Minibinder variants against a bacterial T/G mismatch-specific endonuclease

The target is a bacterial T/G mismatch-specific endonuclease: MSRIKSRDTKPEIRLRSLLHNLGYRFRLHRKDLPGNPDIVLPKYRKIIFVHGCFWHRHEGCKMAYKVKSNIEKWERKFSQNIRRDKTNKEKLIELGWDVHVIWECETKNDEILLRIINKIFQN

The starting binder is: GLRSLVEGLEIESVEYVFENVDPEDLEDPDVEEEAMAEFHHRFVELMEENGYDPDDEEVQAELWAFMDAYLDAVEERAEEYRRQ

Computed backbone of the complex, before any changes:
């Protein structure tokens, strides 16, 4: 029981912790915005989604493992996810948000994550 | 071995979902996304804790078999509920 619980290593928690330590203020919206964005920063008019590489099919990422069985079923499932992601992003842009995606694999290294955050906020 | 580790994870994963998610919500895309993220994370931890490389071809075959079995279990449960 001395081990850190898995939720402390989840991509979302790592991002939120870093944003908080950098002094950014953000809110979690569950129902009011398309796609239930992981992180909403009203001051900056920015939204950040944290996408799992496997489920959301991060191109070129080894964590987006190639389908090896039941190919038609899994391709249909992944296509639905990709379309839903695109539709939600388009709706948020129409509402005036600057929408960003951070991938699971990008949250595993603090230096990489910090560079992405600095780029999003142009620091 | 590898297969018995993955079988254990499969059983735990299906039981967890059936105990914590209403049958009418089992195929909700947001529920599926959260479940898959947790299972993928747990799978990688289990493999690494037991000395397996998650990128190894044999391990990948077990991952896909697990994912197929999980989705089949969920679809069957949701169908049973809809027949009531």
């Amino acid at each position: 029981m001395s081990r850190i619980k898995s939720r402390d290593t989840k991509p979302e928690i790592r991002l939120r912790s870093l944003l908080h330590n950098l002094g950014y203020r953000f809110r979690l919206h569950r129902k009011d915005l398309p796609g239930n964005p992981d992180i909403v920063l009203p001051k900056y008019r920015k939204i950040i989604f944290v996408h799992g590489c496997f489920w959301h099919r991060h191109e070129g990422c080894k964590m987006a493992y190639k389908v090896k069985s039941n190919i038609e079923k899994w391709e249909r499932k992944f296509s639905q996810n990709i379309r839903r992601d695109k539709t939600n992003k388009e709706k948020l842009i129409e509402l005036g948000w600057d929408v960003h995606v951070i991938w699971e694999c990008e949250t595993k290294n603090d230096e990489i994550l910090l560079r992405i955050i600095n780029k999003i906020f142009q620091n | 071995g590898l297969r018995s580790l993955v079988e254990g994870l499969e059983i735990e994963s299906v039981e967890y979902v059936f105990e914590n998610v209403d049958p009418e919500d089992l195929e909700d895309p947001d529920v599926e996304e959260e479940a898959m993220a947790e299972f993928h994370h747990r799978f990688v931890e289990l493999m690494e804790e037991n000395g397996y490389d998650p990128d190894d071809e044999e391990v990948q075959a077990e991952l896909w078999a697990f994912m197929d079995a999980y989705l089949d279990a969920v679809e069957e449960r949701a169908e049973e509920y809809r027949r009531q």

All structures and binding effects here are computed predictions, not laboratory measurements.

1. E38L, in the binder's second helix, leaves computed binding about where it starts. The glutamate only grazes target S6, and the leucine only grazes target I4. Neither side chain is well engaged, which probably explains the tie, and the starting design stays.

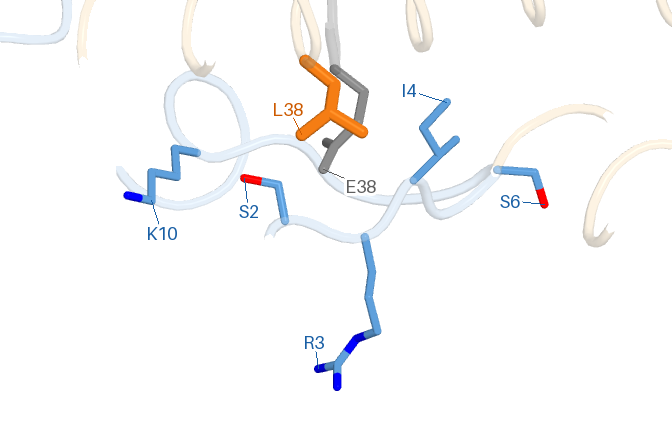
Binder swap E38L near target I4, S6 and K10, with the old side chain gray, the new one orange and target residues blue. Here and below, any dashes link polar atoms that lie close in one sampled model; a bond that most other predictions lack is treated as absent in the text.

2. D68N, in the binder's third helix, is predicted to bind about equally well. Asparagine keeps the hydrogen bonds to target S69 and W74 and adds one to N70, while binder E33 loses its salt bridge to target R84. Hydrogen bonding seems to matter more here than charge. The swap is not kept.

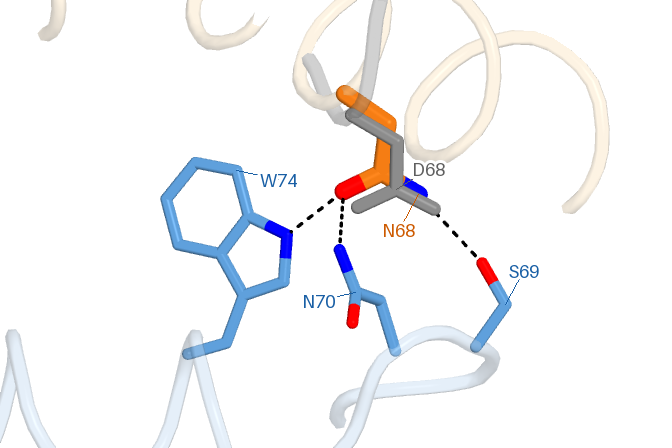
Binder swap D68N with target S69, N70 and W74.

3. E33K, in the second helix, makes no real difference to computed binding. The glutamate touches target W55, hydrogen-bonds to H56 and pairs with R84; lysine stays against H56 and pairs with target D38 instead. A new partner, plus polar contacts gained elsewhere, may offset the charge reversal. The binder keeps E33.

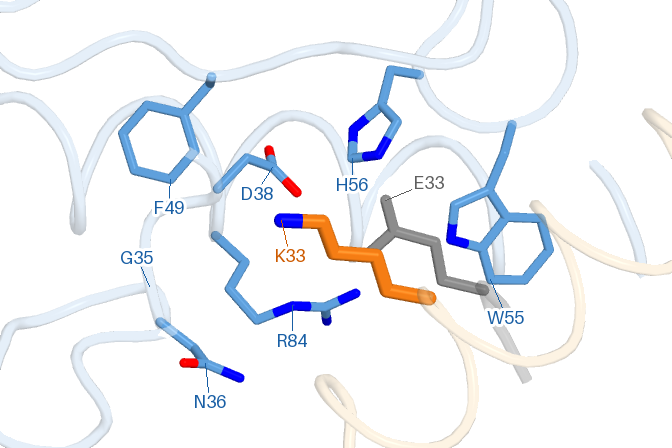
Binder swap E33K among target D38, W55, H56 and R84.

4. With H41Y, also in the second helix, predicted binding holds steady. Histidine brushes target S6 and T9, whereas the larger tyrosine rests against target K10. That contact brings no evident benefit, so the histidine stays.

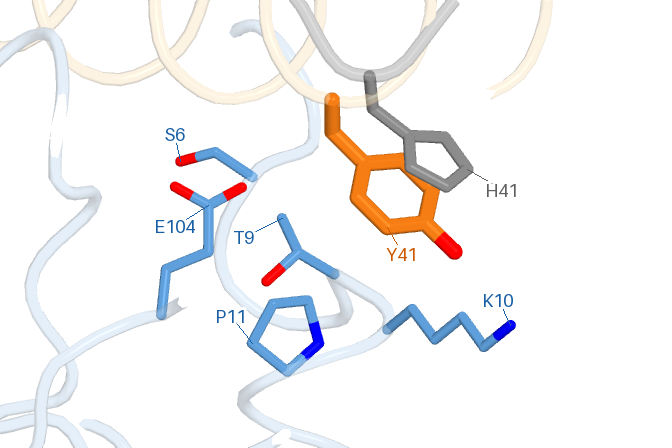
Binder swap H41Y beside target S6, T9 and K10.

5. D72N, in the third helix, is expected to bind much like the start. A salt bridge to target K73 becomes a hydrogen bond to the same lysine, suggesting that a neutral polar partner is enough here. The swap is set aside.

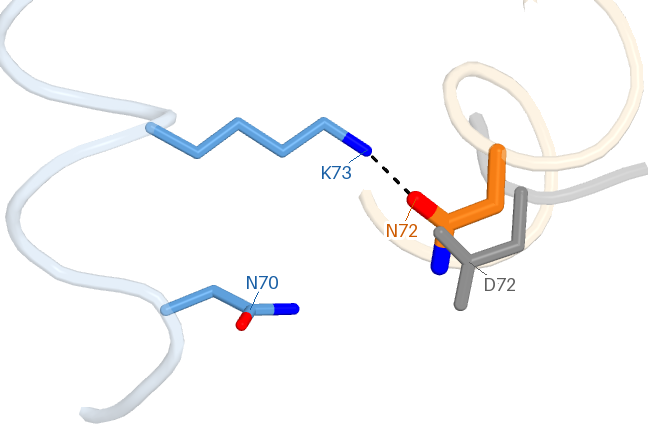
Binder swap D72N with target N70 and K73.

6. M67K, in the third helix, is predicted to bind worse. Methionine lies against the aromatic rings of target F54 and W74. The mutant cannot be placed reliably on the target, so its contacts are unknown, but the cost of burying a charge in a greasy patch is a plausible cause. The methionine stays.

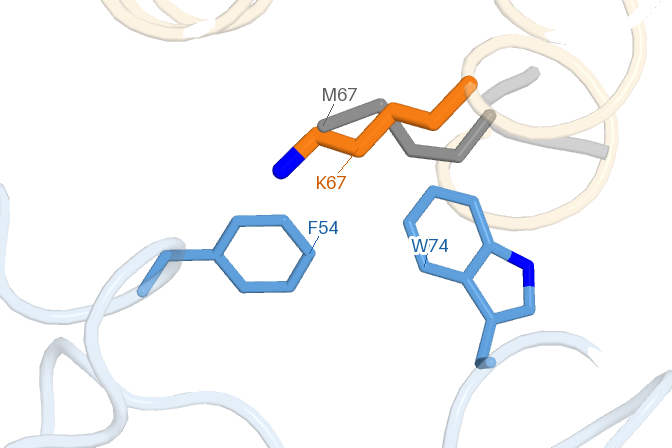
Binder swap M67K with target F54 and W74.

7. E57D, in the third helix, leaves computed binding essentially unchanged. Glutamate has no consistent partner, while aspartate forms a salt bridge with target K68. Meanwhile, binder L71 loses contact with target K73, and the two effects may cancel. The start remains the best design so far.

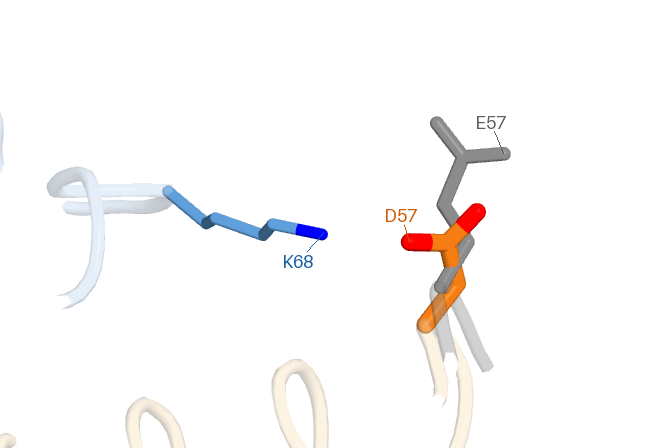
Binder swap E57D with target K68.

8. With A37E, in the second helix, computed binding goes up. Alanine makes no lasting contact, but glutamate reaches target G52 and W55 and hydrogen-bonds to H56. Filling that space with a hydrogen-bond acceptor apparently outweighs the lost salt bridge between binder E33 and target R84. This mutant becomes the best design so far.

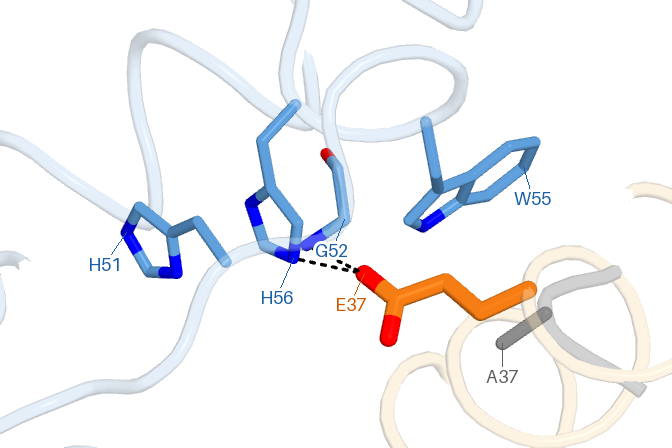
Binder swap A37E among target H51, G52, W55 and H56.

9. E33P, added to the A37E design, is expected to give a weaker binder. Proline still touches target W55 but gives up the contact and hydrogen bond with H56, though the backbone of binder P29 gains a hydrogen bond to target R84. Since lysine is tolerated in the starting design, lost negative charge is a less likely cause than lost contact or a disturbed helix. The swap is dropped.

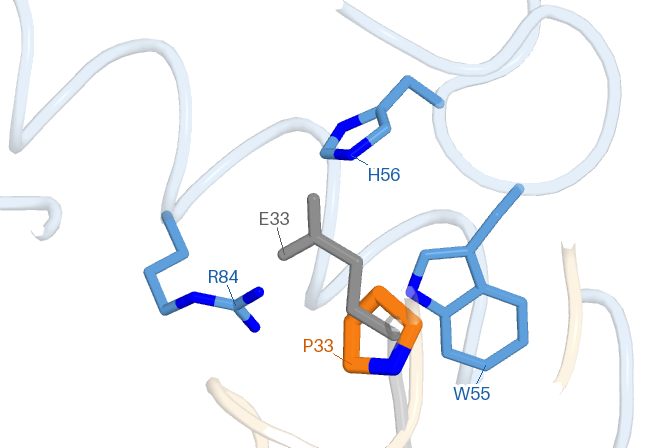
Binder swap E33P with target W55, H56 and R84.

10. P54Y, in the loop between the second and third helices, is predicted to bind better. Proline only skims target Y65, while tyrosine lies against both M63 and Y65, good partners for an aromatic ring. The binder also shifts: its H40 and E45 gain hydrogen bonds to target Y65 and T9 respectively, and its V44 meets target M63. The benefit may come from both ring and repositioning. A37E/P54Y is carried forward.

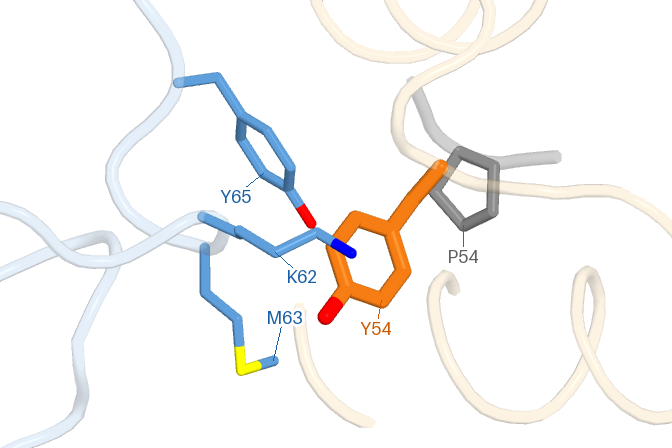
Binder swap P54Y beside target K62, M63 and Y65.

11. E45D, in the second helix, is predicted to bind about as well as A37E/P54Y. The shorter acid loses the hydrogen bond to target T9 and scarcely reaches K10. Binder Y16 gains a hydrogen bond to the backbone of target R3, perhaps compensating. The glutamate stays.

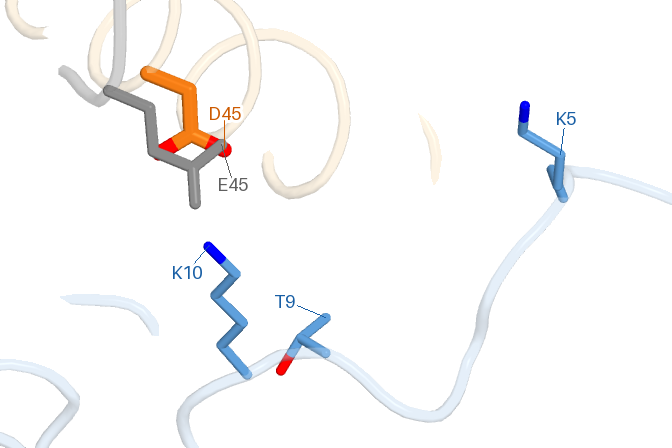
Binder swap E45D near target K5, T9 and K10.

12. W64M, in the third helix, leaves computed binding about level. Tryptophan spans target F54, Y65 through K68, W74 and F78, and hydrogen-bonds to the K66 backbone. Methionine retains only Y65, V67 and W74, and binder H40 and V44 lose their hold on target Y65 and M63. The contacts don't explain why this costs so little. The swap is not adopted.

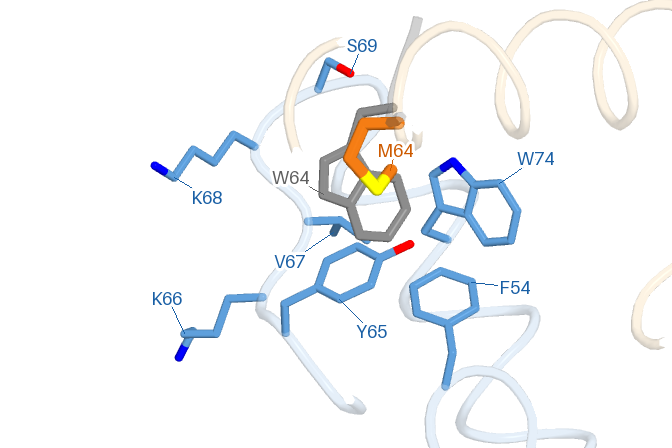
Binder swap W64M among target F54, Y65, K66, V67 and W74.

13. With E32Q, in the second helix, computed binding goes down. Glutamate sits against target W55 and forms a salt bridge with K77; glutamine offers only a hydrogen bond to K77. The side chains are similar in size, which points to charge, although binder D30, E38 and H40 also lose polar contacts. A37E/P54Y remains the best design so far.

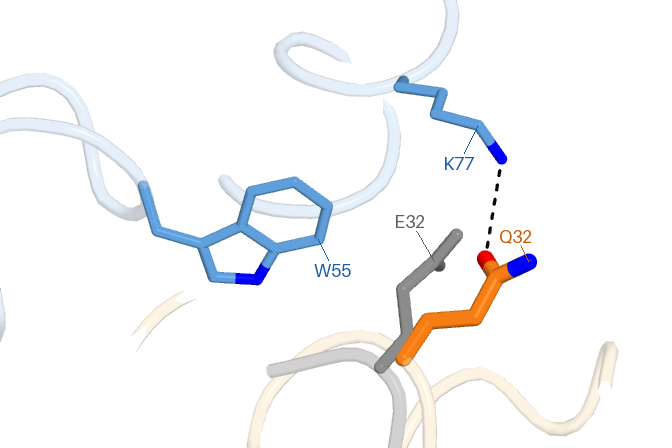
Binder swap E32Q with target W55 and K77.

14. D30Y, early in the second helix, is expected to make a stronger binder. Aspartate hydrogen-bonds to target N36 and pairs with R84. Tyrosine instead lies across target G35, N36 and R84 and hydrogen-bonds to N88. Broader coverage with a polar tip seems worth more here than the salt bridge. D30Y/A37E/P54Y is now the best design so far.

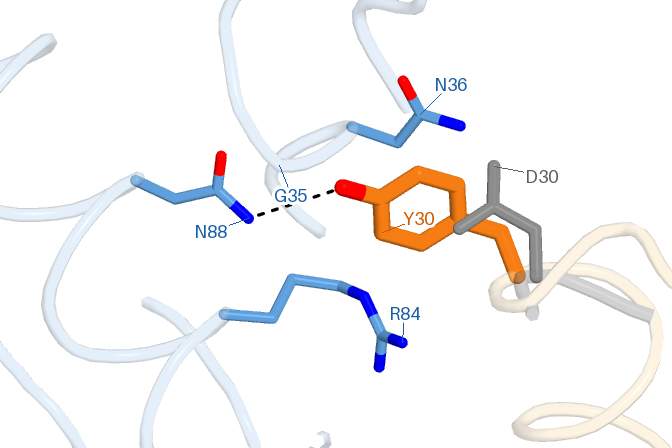
Binder swap D30Y among target G35, N36, R84 and N88.

15. Y30L, at the same position, is predicted to bind worse than the tyrosine version. Leucine touches only target N36, giving up G35, R84 and the hydrogen bond to N88. Binder V44 and E48 also lose target M63 and K108. Hydrophobicity alone appears insufficient without tyrosine's reach, flat ring or hydroxyl, so tyrosine stays.

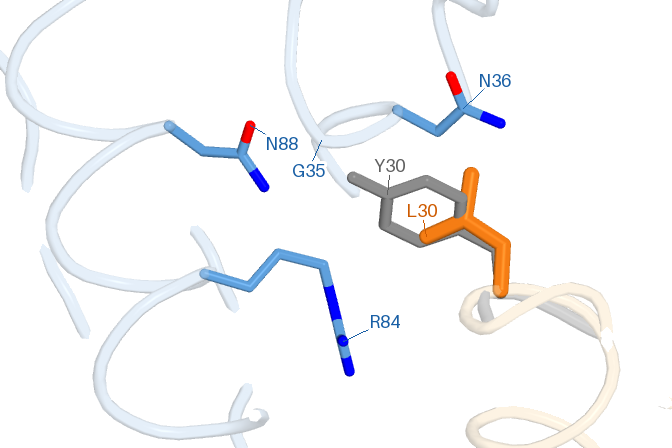
Binder swap Y30L among target G35, N36, R84 and N88.

16. Q60Y, in the third helix, sends computed binding down. Like glutamine, tyrosine contacts target Y65, and it adds contact with K68 and a hydrogen bond to the K66 backbone. Binder V44 parts from target M63, but that also happens with the tolerated W64M, so the contacts give no clear explanation. The swap is dropped.

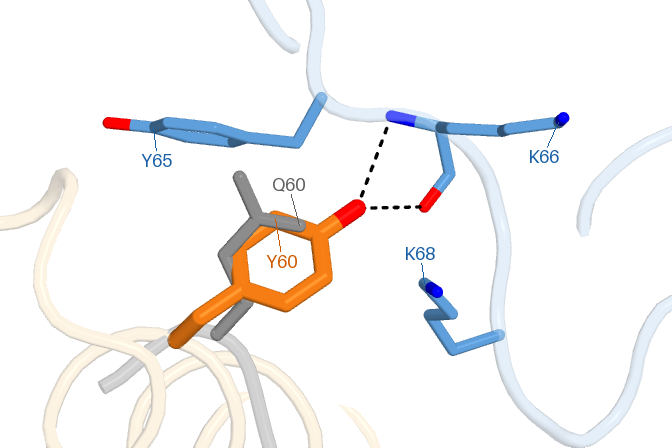
Binder swap Q60Y beside target Y65, K66 and K68.

17. E75M, in the third helix, is expected to be a weaker binder. Glutamate forms a salt bridge with target K73, while methionine finds no stable partner. Binder D68 picks up a salt bridge to that lysine, and binder V44 loses target M63. Removing a well-placed charge is the likely cost, and the glutamate stays.

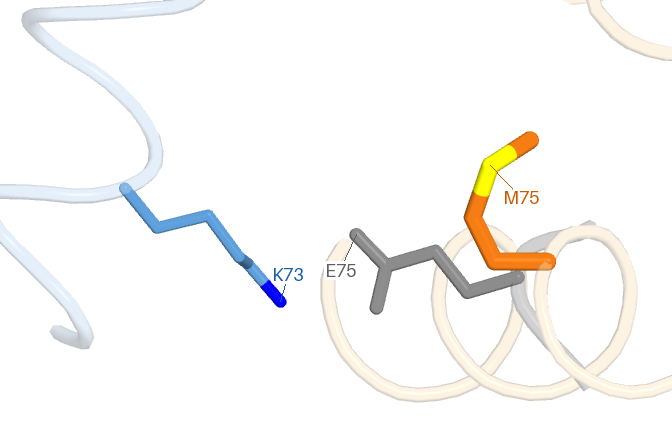
Binder swap E75M with target K73.

The best design overall is D30Y/A37E/P54Y, which has a confidently modelled interface and is predicted to bind far better than the start: GLRSLVEGLEIESVEYVFENVDPEDLEDPYVEEEAMEEFHHRFVELMEENGYDYDDEEVQAELWAFMDAYLDAVEERAEEYRRQ

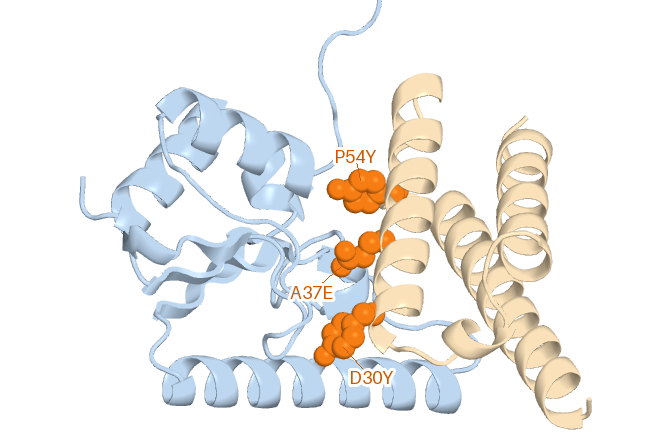
The whole final complex, with the target pale blue, the binder pale orange and binder Y30, E37 and Y54 as orange spheres.

The predictions favor a binder that covers the target's aromatic patch of F54, W55 and W74 with nonpolar side chains, here binder M36, W64, M67 and L71. Methionine can stand in at position 64. Around that core, they favor a tyrosine at binder position 30 that covers target G35, N36 and R84 and reaches N88, a glutamate at 37 that hydrogen-bonds to target H56 and the G52 backbone, and a tyrosine at 54 against target M63 and Y65.

They also favor acids at binder positions 32 and 75, facing target K77 and K73, while a neutral amide serves at either 68 or 72. Binder positions 38, 41, 45 and 57 are indifferent to the one swap tried at each. The changes to avoid, by these predictions, are lysine at 67, proline at 33, leucine in place of tyrosine at 30, tyrosine at 60 despite its added contacts, and removing the negative charge at 32 or 75.